# Designing a nanobody against ribosomal protein bS6

The binder covers a face of the β-sheet of small ribosomal subunit protein bS6 from Chloroflexota, along with neighboring loops. This surface mixes aliphatic, aromatic and charged side chains.

Target: MRKYELVFIARPDLEENALGEVIQKVSNWITENNGNIEKIDQWGKRKLAYPIRKQTEGHYVLMNLALPPAFVPELERNLRYLEQVMRFLITQQ

Starting nanobody: QLQLVESGGGLVQAGGSMRLSCAASRNIADYLMGWHRQAPGKQRELVAKIALDKTYYADSVKGRFTISRDNTKNTVYLQMNSLKVEDTAVYYCAALDLDEMKKYWGQGTQVTVSS

Backbone model:
Amino acid sequence: MRKYELVFIARPDLEENALGEVIQKVSNWITENNGNIEKIDQWGKRKLAYPIRKQTEGHYVLMNLALPPAFVPELERNLRYLEQVMRFLITQQ
Amino acid sequence: QLQLVESGGGLVQAGGSMRLSCAASRNIADYLMGWHRQAPGKQRELVAKIALDKTYYADSVKGRFTISRDNTKNTVYLQMNSLKVEDTAVYYCAALDLDEMKKYWGQGTQVTVSS
Repeated sequence: MRKYELVFIARPDLEENALGEVIQKVSNWITENNGNIEKIDQWGKRKLAYPIRKQTEGHYVLMNLALPPAFVPELERNLRYLEQVMRFLITQQ
Repeated sequence: QLQLVESGGGLVQAGGSMRLSCAASRNIADYLMGWHRQAPGKQRELVAKIALDKTYYADSVKGRFTISRDNTKNTVYLQMNSLKVEDTAVYYCAALDLDEMKKYWGQGTQVTVSS
């Protein structure tokens, strides 16, 4: 198990409950694959320095995670195909 | 490229205080700034982080450490009070660029807490 930080930017047009469903989906991927979520921090809708998919804002979500290193590539693949997520980054603590 | 330089580390007696500084080579207002530490033989761990008006602290330092920043000086601080021998580590400043999705690290500063 290693500790990671995940930051993802979700589409700005998601309402609060729809954003919550995205967060829950990502959380389920982690917990179903021997991971643990230590903290979820919603930073709210923020302006982007440059547009992503013609959006000028996005919902920033930060997660502190403990994961098996072997699962990280799969988590990245899952995030890449999640339409509601415009961008993400996973870094080791 | 963002450069980070830590300073303020050294030797301190248990129960004492110390303030670490992290000078950045450019404006840091939009970065997630953090402090990490690595004790001998252990994995590096997150100590504290700050973005806008939100802060996070590891349980082991809550109530004793305070992260802050001065954007006019491009500097992040870690005020460490009530220091314990267990706080002995190399302390690293980190910055996460949310626009470029890139993380930067300083070279570290040694903090040694003696009994």

All structures and binding verdicts here are computed predictions, not measurements. Numbering is sequential along each chain, not by an antibody scheme. Edits are made to the binder, and each design is built from and compared with the best design so far.

## Design 1: Tyr56→Phe + Asp99→Thr + Met101→Tyr

Problem: Does predicted binding get better or worse with Tyr56→Phe + Asp99→Thr + Met101→Tyr?

Solution: Far worse. In the starting CDR3, Asp99 hydrogen-bonds to the backbone of target Ala49, and Met101 lies against target Arg87, Phe88 and Leu89. Binder Tyr56 only grazes target Asn64. A rigid ring may fit poorly where methionine bends, but the variant has no reliable pose and no edit can be singled out. All are dropped.

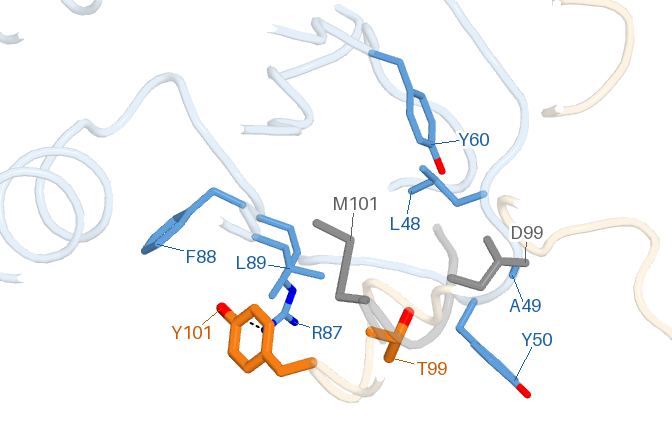
Met101→Tyr + Asp99→Thr, with old side chains in gray, new ones in orange and target residues, including Ala49, Arg87 and Phe88, in blue. Throughout, dashed lines are the polar contacts of just the one model drawn; the description keeps to bonds found in a majority of the models.

## Design 2: Lys49→His + Asp99→Glu

Problem: Which tag fits Lys49→His + Asp99→Glu: better, worse or tie?

Solution: A predicted tie. In CDR2, His49 rests on target Leu62, giving up lysine's salt bridge to target Glu5 and hydrogen bond to Asn64. Binder Glu99 loses the hydrogen bond to target Ala49 but reaches Tyr50, and binder Leu96 gains contact with target Val7. New packing may offset the lost polar bonds. The starting design stays.

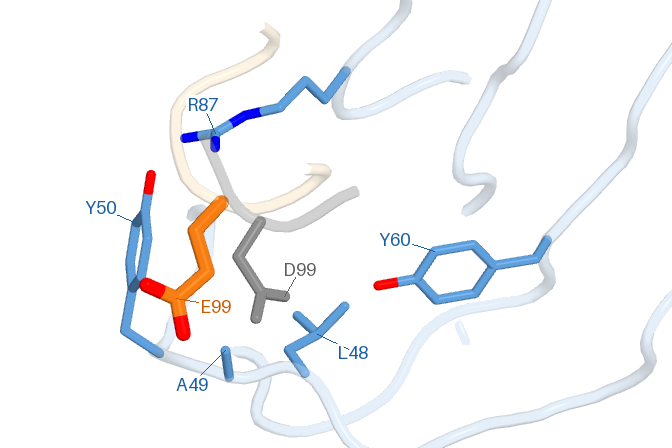
Asp99→Glu beside target Ala49, Tyr50 and Arg87.

## Design 3: Lys49→Thr + Leu96→Tyr

Problem: Briefly, what is Lys49→Thr + Leu96→Tyr predicted to do to binding?

Solution: Impair it greatly. Threonine cannot replace lysine's salt bridge to target Glu5, and tyrosine adds bulk where leucine brushes target Val7 and Leu89. Design 2 loses that bridge and ties, so crowding is plausible, though there is no dependable pose to check. Neither edit is kept.

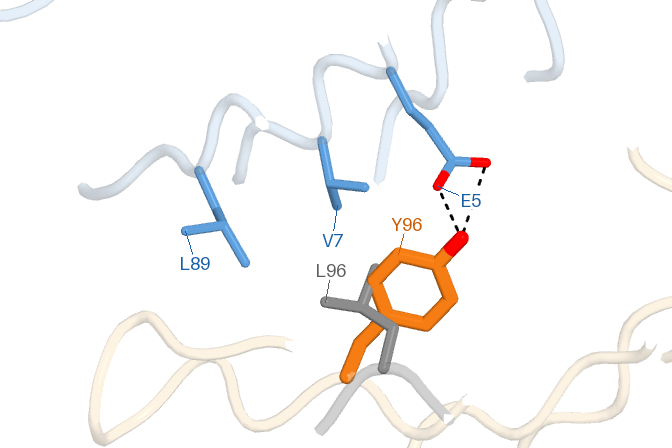
Leu96→Tyr near target Glu5, Val7 and Leu89.

## Design 4: Lys54→Arg + Leu98→Pro

Problem: Is Lys54→Arg + Leu98→Pro positive, negative or null for predicted affinity?

Solution: Negative. Binder Lys54 originally bonds to the backbone of target Gln42, while binder Leu98 nestles against target Val7, Trp43 and Tyr60. Proline has less nonpolar reach and constrains the backbone, which may disturb CDR3. The variant's placement is uncertain, and both edits are set aside.

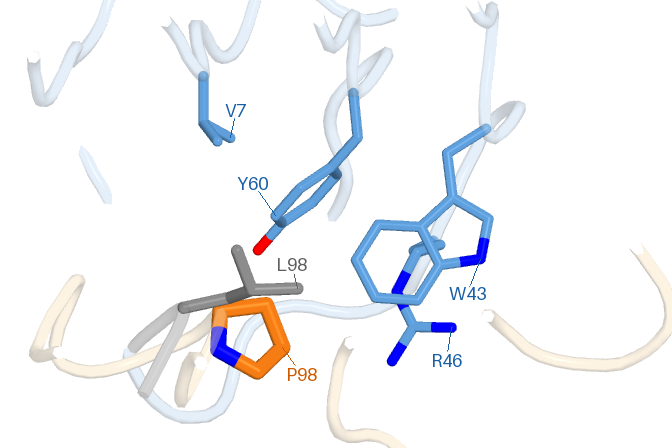
Leu98→Pro near target Val7, Trp43 and Tyr60.

## Design 5: Asp30→Trp + Asp99→Ala + Met101→Tyr

Problem: Should you expect Asp30→Trp + Asp99→Ala + Met101→Tyr to boost binding?

Solution: No, expect a decline. Tryptophan replaces a CDR1 acid that skims target Arg46, alanine cannot make aspartate's hydrogen bond to target Ala49, and tyrosine again replaces the methionine beside target Phe88. No trustworthy pose emerges to separate these effects, and the starting design stands.

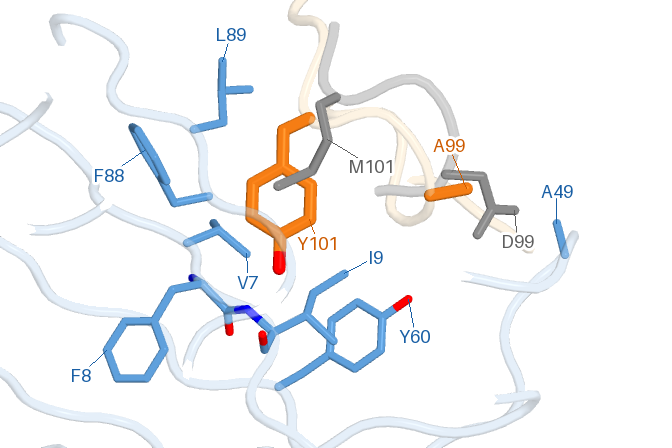
Met101→Tyr + Asp99→Ala, laid onto the earlier design's pose, near target Ala49, Phe88 and Leu89.

## Design 6: Lys54→Arg

Problem: Can you tell whether predicted binding gets better or worse with Lys54→Arg?

Solution: Most likely neither. Arginine keeps the bond to the backbone of target Gln42, adds a salt bridge to target Asp41 and leans on Trp43. These additions bring no clear gain, so the contacts do not explain the result. The edit is not adopted here.

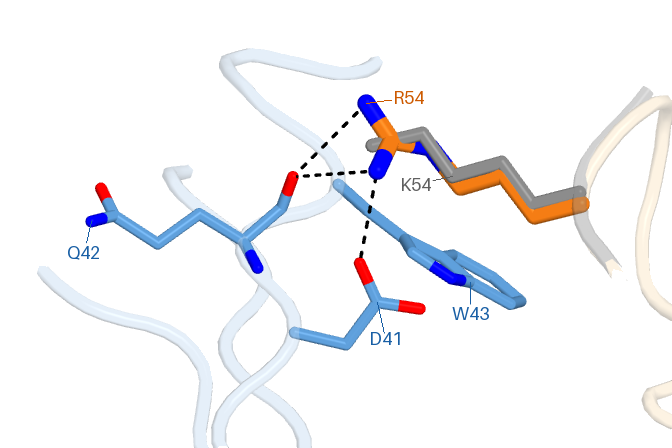
Lys54→Arg beside target Asp41, Gln42 and Trp43.

## Design 7: Asp30→Glu + Met101→Asp

Problem: How would you tag Asp30→Glu + Met101→Asp: better, worse or tie?

Solution: Worse, by a wide predicted margin. Glutamate lengthens the acid near target Arg46, while aspartate puts a short, charged group where methionine covers target Phe88 and Leu89. Burying charge there could be costly, but the variant cannot be placed with confidence. Both edits are discarded.

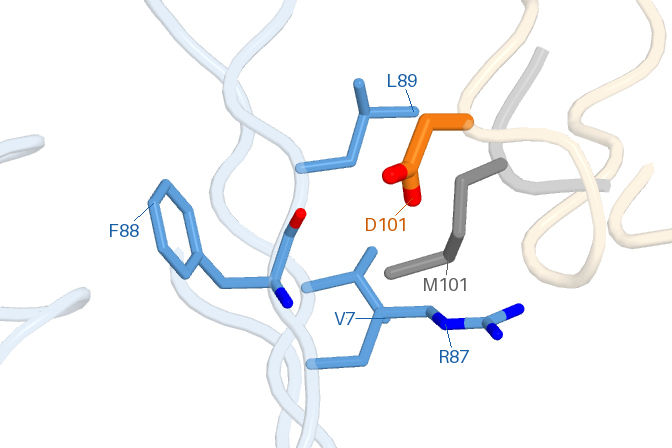
Met101→Asp, laid onto the earlier design's pose, near target Arg87, Phe88 and Leu89.

## Design 8: Lys54→Arg + Leu96→Ile + Asp99→Met

Problem: In short, how does Lys54→Arg + Leu96→Ile + Asp99→Met affect modelled binding?

Solution: It improves it. Binder Met99 trades aspartate's contacts with target Ala49 for packing on the target loop's Leu48, Tyr50 and Ile52, with backbone hydrogen bonds to Tyr50 and Arg87. Binder Ile96, like leucine, makes only glancing contact. Binder Leu98 gains target Phe8, Ile9 and Phe88, while binder Met101 leaves Phe88 and Leu89.

Binder Arg54 repeats the contacts that give a tie in design 6, so the gain probably comes from CDR3, where methionine suits the hydrophobic loop opposite. All three edits carry forward.

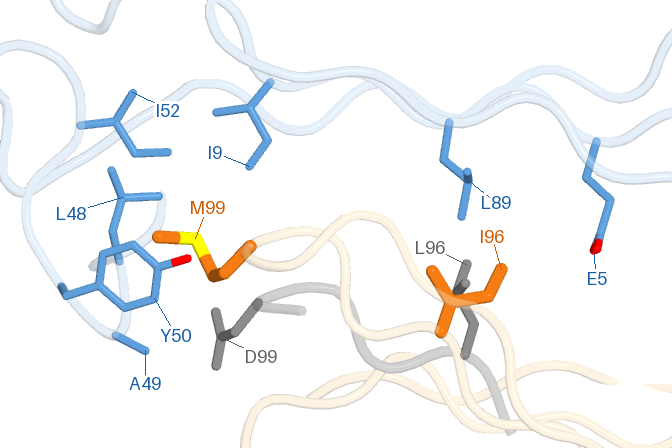
Asp99→Met + Leu96→Ile with target Leu48, Tyr50, Ile52 and Leu89.

## Design 9: Ala51→Met + Arg54→Gly + Tyr56→Asn

Problem: Would you rate Ala51→Met + Arg54→Gly + Tyr56→Asn positive, negative or null for computed affinity?

Solution: Null, most likely. Methionine extends alanine's contact with target Trp43 to Arg46 and Tyr60, but glycine gives up arginine's bonds to target Asp41 and Gln42. Asparagine hydrogen-bonds to target Asp41, whereas tyrosine bonds to Asn64. Gains and losses may cancel, and design 8 remains the best design so far.

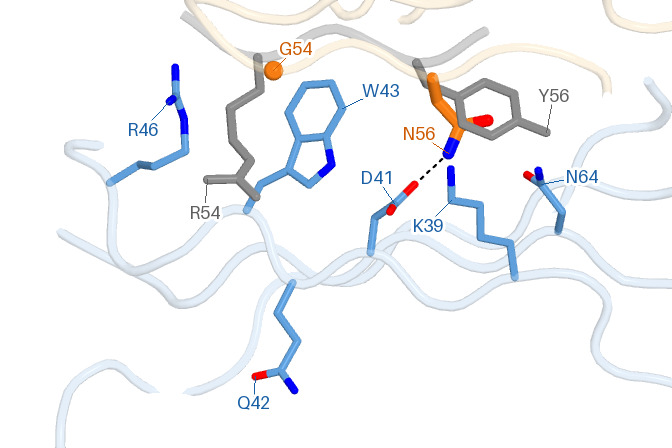
Tyr56→Asn + Arg54→Gly near target Lys39, Asp41, Trp43 and Asn64.

## Design 10: Ala51→Leu

Problem: Should you expect stronger binding from Ala51→Leu?

Solution: No, a decline is predicted. Leucine sits against target Trp43 just as alanine does, and its extra bulk finds no new partner. The contacts leave the drop unexplained, and design 8 stays.

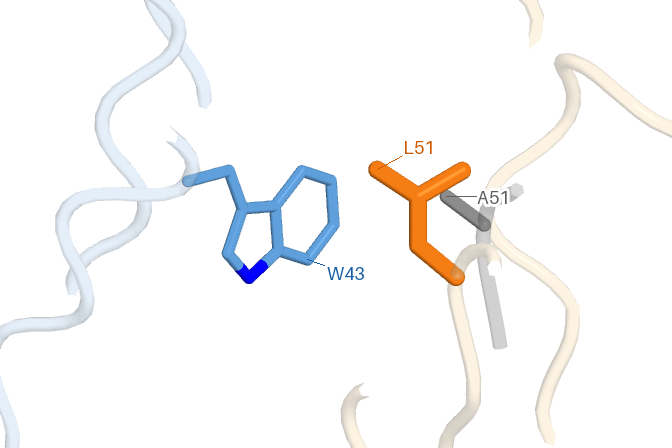
Ala51→Leu beside target Trp43.

## Design 11: Ala51→Leu + Leu52→Asp

Problem: Does modelled binding get better or worse with Ala51→Leu + Leu52→Asp?

Solution: Far better. Binder Asp52 keeps leucine's contact with target Arg46 and adds a salt bridge to it, while binder Leu51 now spans target Trp43, Arg46 and Tyr60. Elsewhere, binder Asp30 meets target Ala49 and framework Arg44 bonds to the backbone of target Gln93, although binder Arg54 loses its bridge to target Asp41.

Only Leu52→Asp separates this from design 10, suggesting that the charge pair helps seat CDR2 so that leucine fits. Both edits carry forward.

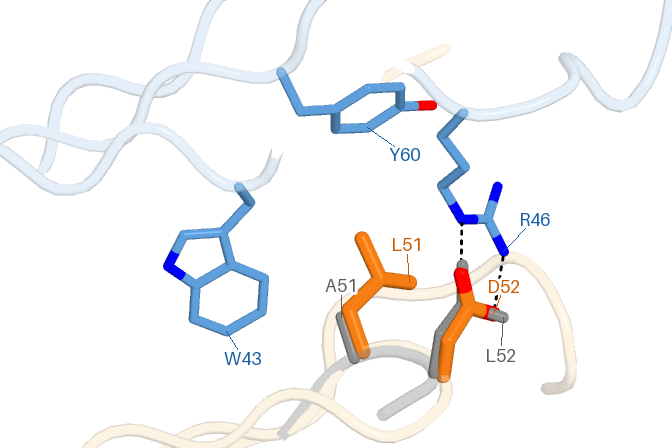
Ala51→Leu + Leu52→Asp with target Trp43, Arg46 and Tyr60.

## Design 12: Leu32→Ile

Problem: Better, worse or tie: which describes Leu32→Ile?

Solution: Better, and the predicted gain is large. This CDR1 side chain keeps target Val7 and Trp43 but loses Leu62. Binder Leu98 also loses target Leu89, and binder Arg54 approaches the like charge of target Arg46. These changes do not explain the gain, though isoleucine's branching near the backbone might steady the loop. The edit joins the best design so far.

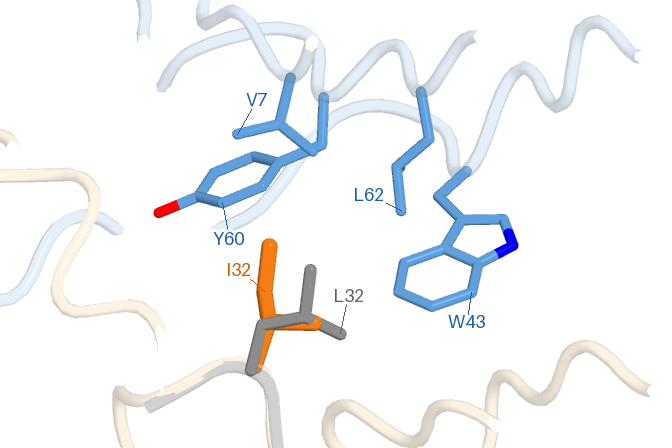
Leu32→Ile near target Val7, Trp43, Tyr60 and Leu62.

## Design 13: Asp30→Glu + Ile32→Trp

Problem: Briefly, what does Asp30→Glu + Ile32→Trp do to predicted binding?

Solution: It impairs it severely. Binder Asp30 by now forms a salt bridge with target Arg46, which glutamate loses despite having the same charge. The backbone bond from binder Ala29 to that arginine goes too. Tryptophan adds contacts with target Tyr60 and Leu62, but its bulk may displace CDR1. Either edit could be responsible, and neither is kept.

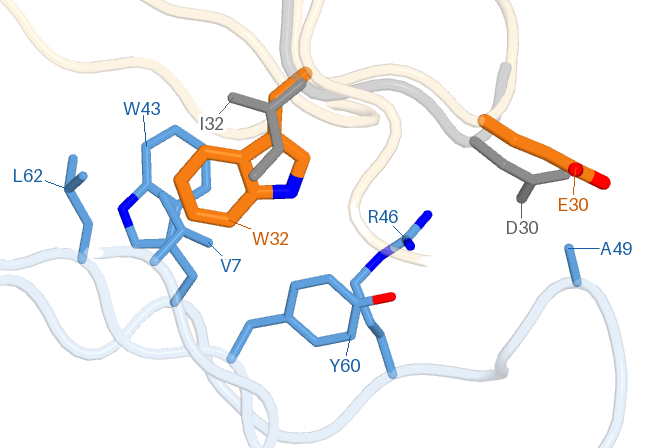
Ile32→Trp + Asp30→Glu near target Trp43, Arg46, Tyr60 and Leu62.

## Design 14: Ile32→Trp + Ile50→Phe + Lys103→Asn

Problem: Is Ile32→Trp + Ile50→Phe + Lys103→Asn positive, negative or null for expected affinity?

Solution: Strongly negative. Large rings replace binder Ile32, which rests on target Val7 and Trp43, and binder Ile50, which scarcely reaches Trp43. Asparagine removes the charge that pairs binder Lys103 with target Glu5. Crowding and lost attraction may both matter, but no convincing pose is found. Design 12 stays.

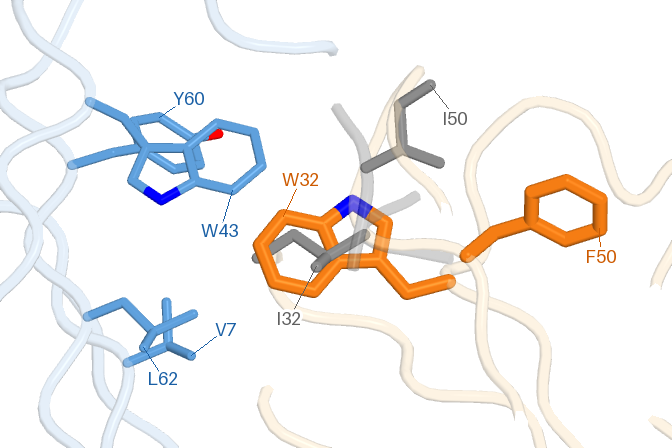
Ile32→Trp + Ile50→Phe near target Val7, Trp43, Tyr60 and Leu62.

## Design 15: Asp30→Asn + Ile50→Leu + Leu51→Ile

Problem: Would you expect Asp30→Asn + Ile50→Leu + Leu51→Ile to boost binding?

Solution: No, expect a steep decline. Neutral asparagine still touches target Ala49 but loses the salt bridge to target Arg46, and binder Ala29 again loses its backbone bond. Binder Leu50 makes no lasting contact, while Ile51 keeps leucine's partners. A weakened hold on the arginine is a plausible cause, though no edit is isolated. All are dropped.

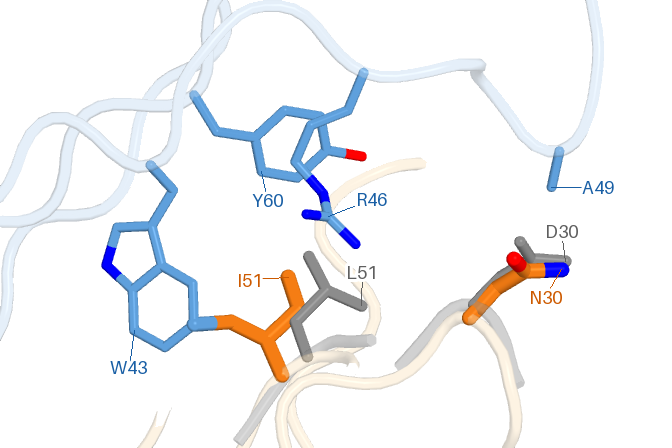
Leu51→Ile + Asp30→Asn near target Trp43, Arg46, Ala49 and Tyr60.

## Design 16: Ile50→Val + Thr55→Asp + Leu98→Arg

Problem: Is predicted binding better or worse with Ile50→Val + Thr55→Asp + Leu98→Arg?

Solution: Much worse. Binder positions 50 and 55 only graze target Trp43, before and after. Binder Arg98 hydrogen-bonds to target Tyr60 but abandons Val7, Phe8, Ile9 and Phe88, a nonpolar patch that probably disfavors charge. Target Arg46 gains a bridge to binder Asp53 but loses its links to binder Ala29, Asp30 and Leu51. The edits are discarded.

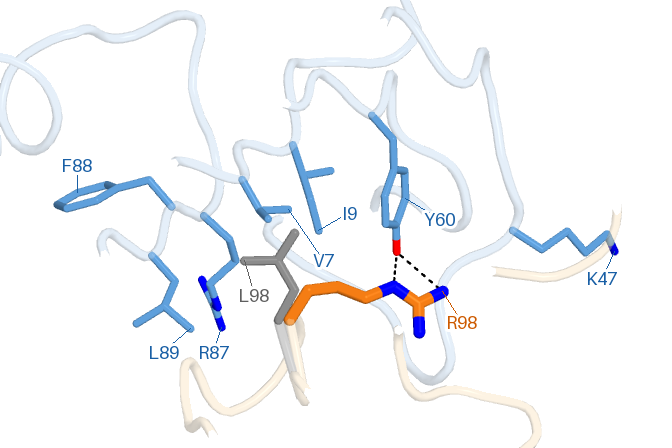
Leu98→Arg near target Val7, Ile9, Tyr60 and Phe88.

## What this target wants from a binder

The overall best is design 12, predicted to bind far better than the start. It carries Leu32→Ile + Ala51→Leu + Leu52→Asp + Lys54→Arg + Leu96→Ile + Asp99→Met.

Final nanobody: QLQLVESGGGLVQAGGSMRLSCAASRNIADYIMGWHRQAPGKQRELVAKILDDRTYYADSVKGRFTISRDNTKNTVYLQMNSLKVEDTAVYYCAAIDLMEMKKYWGQGTQVTVSS

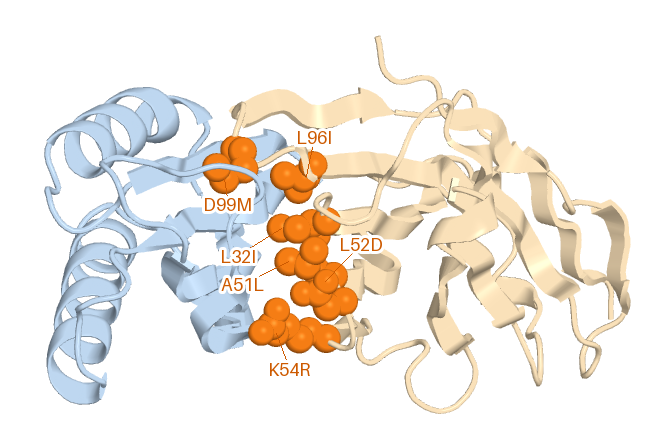
The final complex, with the target in pale blue, the binder in pale orange and side chains that differ from the start as orange spheres.

The predictions favor nonpolar, nonaromatic side chains at the center of the interface. Binder Ile32 covers target Val7 and Trp43, binder Leu98 fills the patch around target Ile9 and Tyr60, and binder Met99 and Met101 lie against target Tyr50 and Phe88, respectively.

They also favor short acids at binder positions 30 and 52 to pair with target Arg46, with binder Leu51 favored only alongside Asp52. Binder Lys49 and Lys103 complement target Glu5, while position 54 appears more tolerant.

The modelled results argue against tryptophan at binder position 32, proline or arginine at 98, tyrosine or aspartate at 101, and replacing Asp30, although each of these warnings comes from combined edits.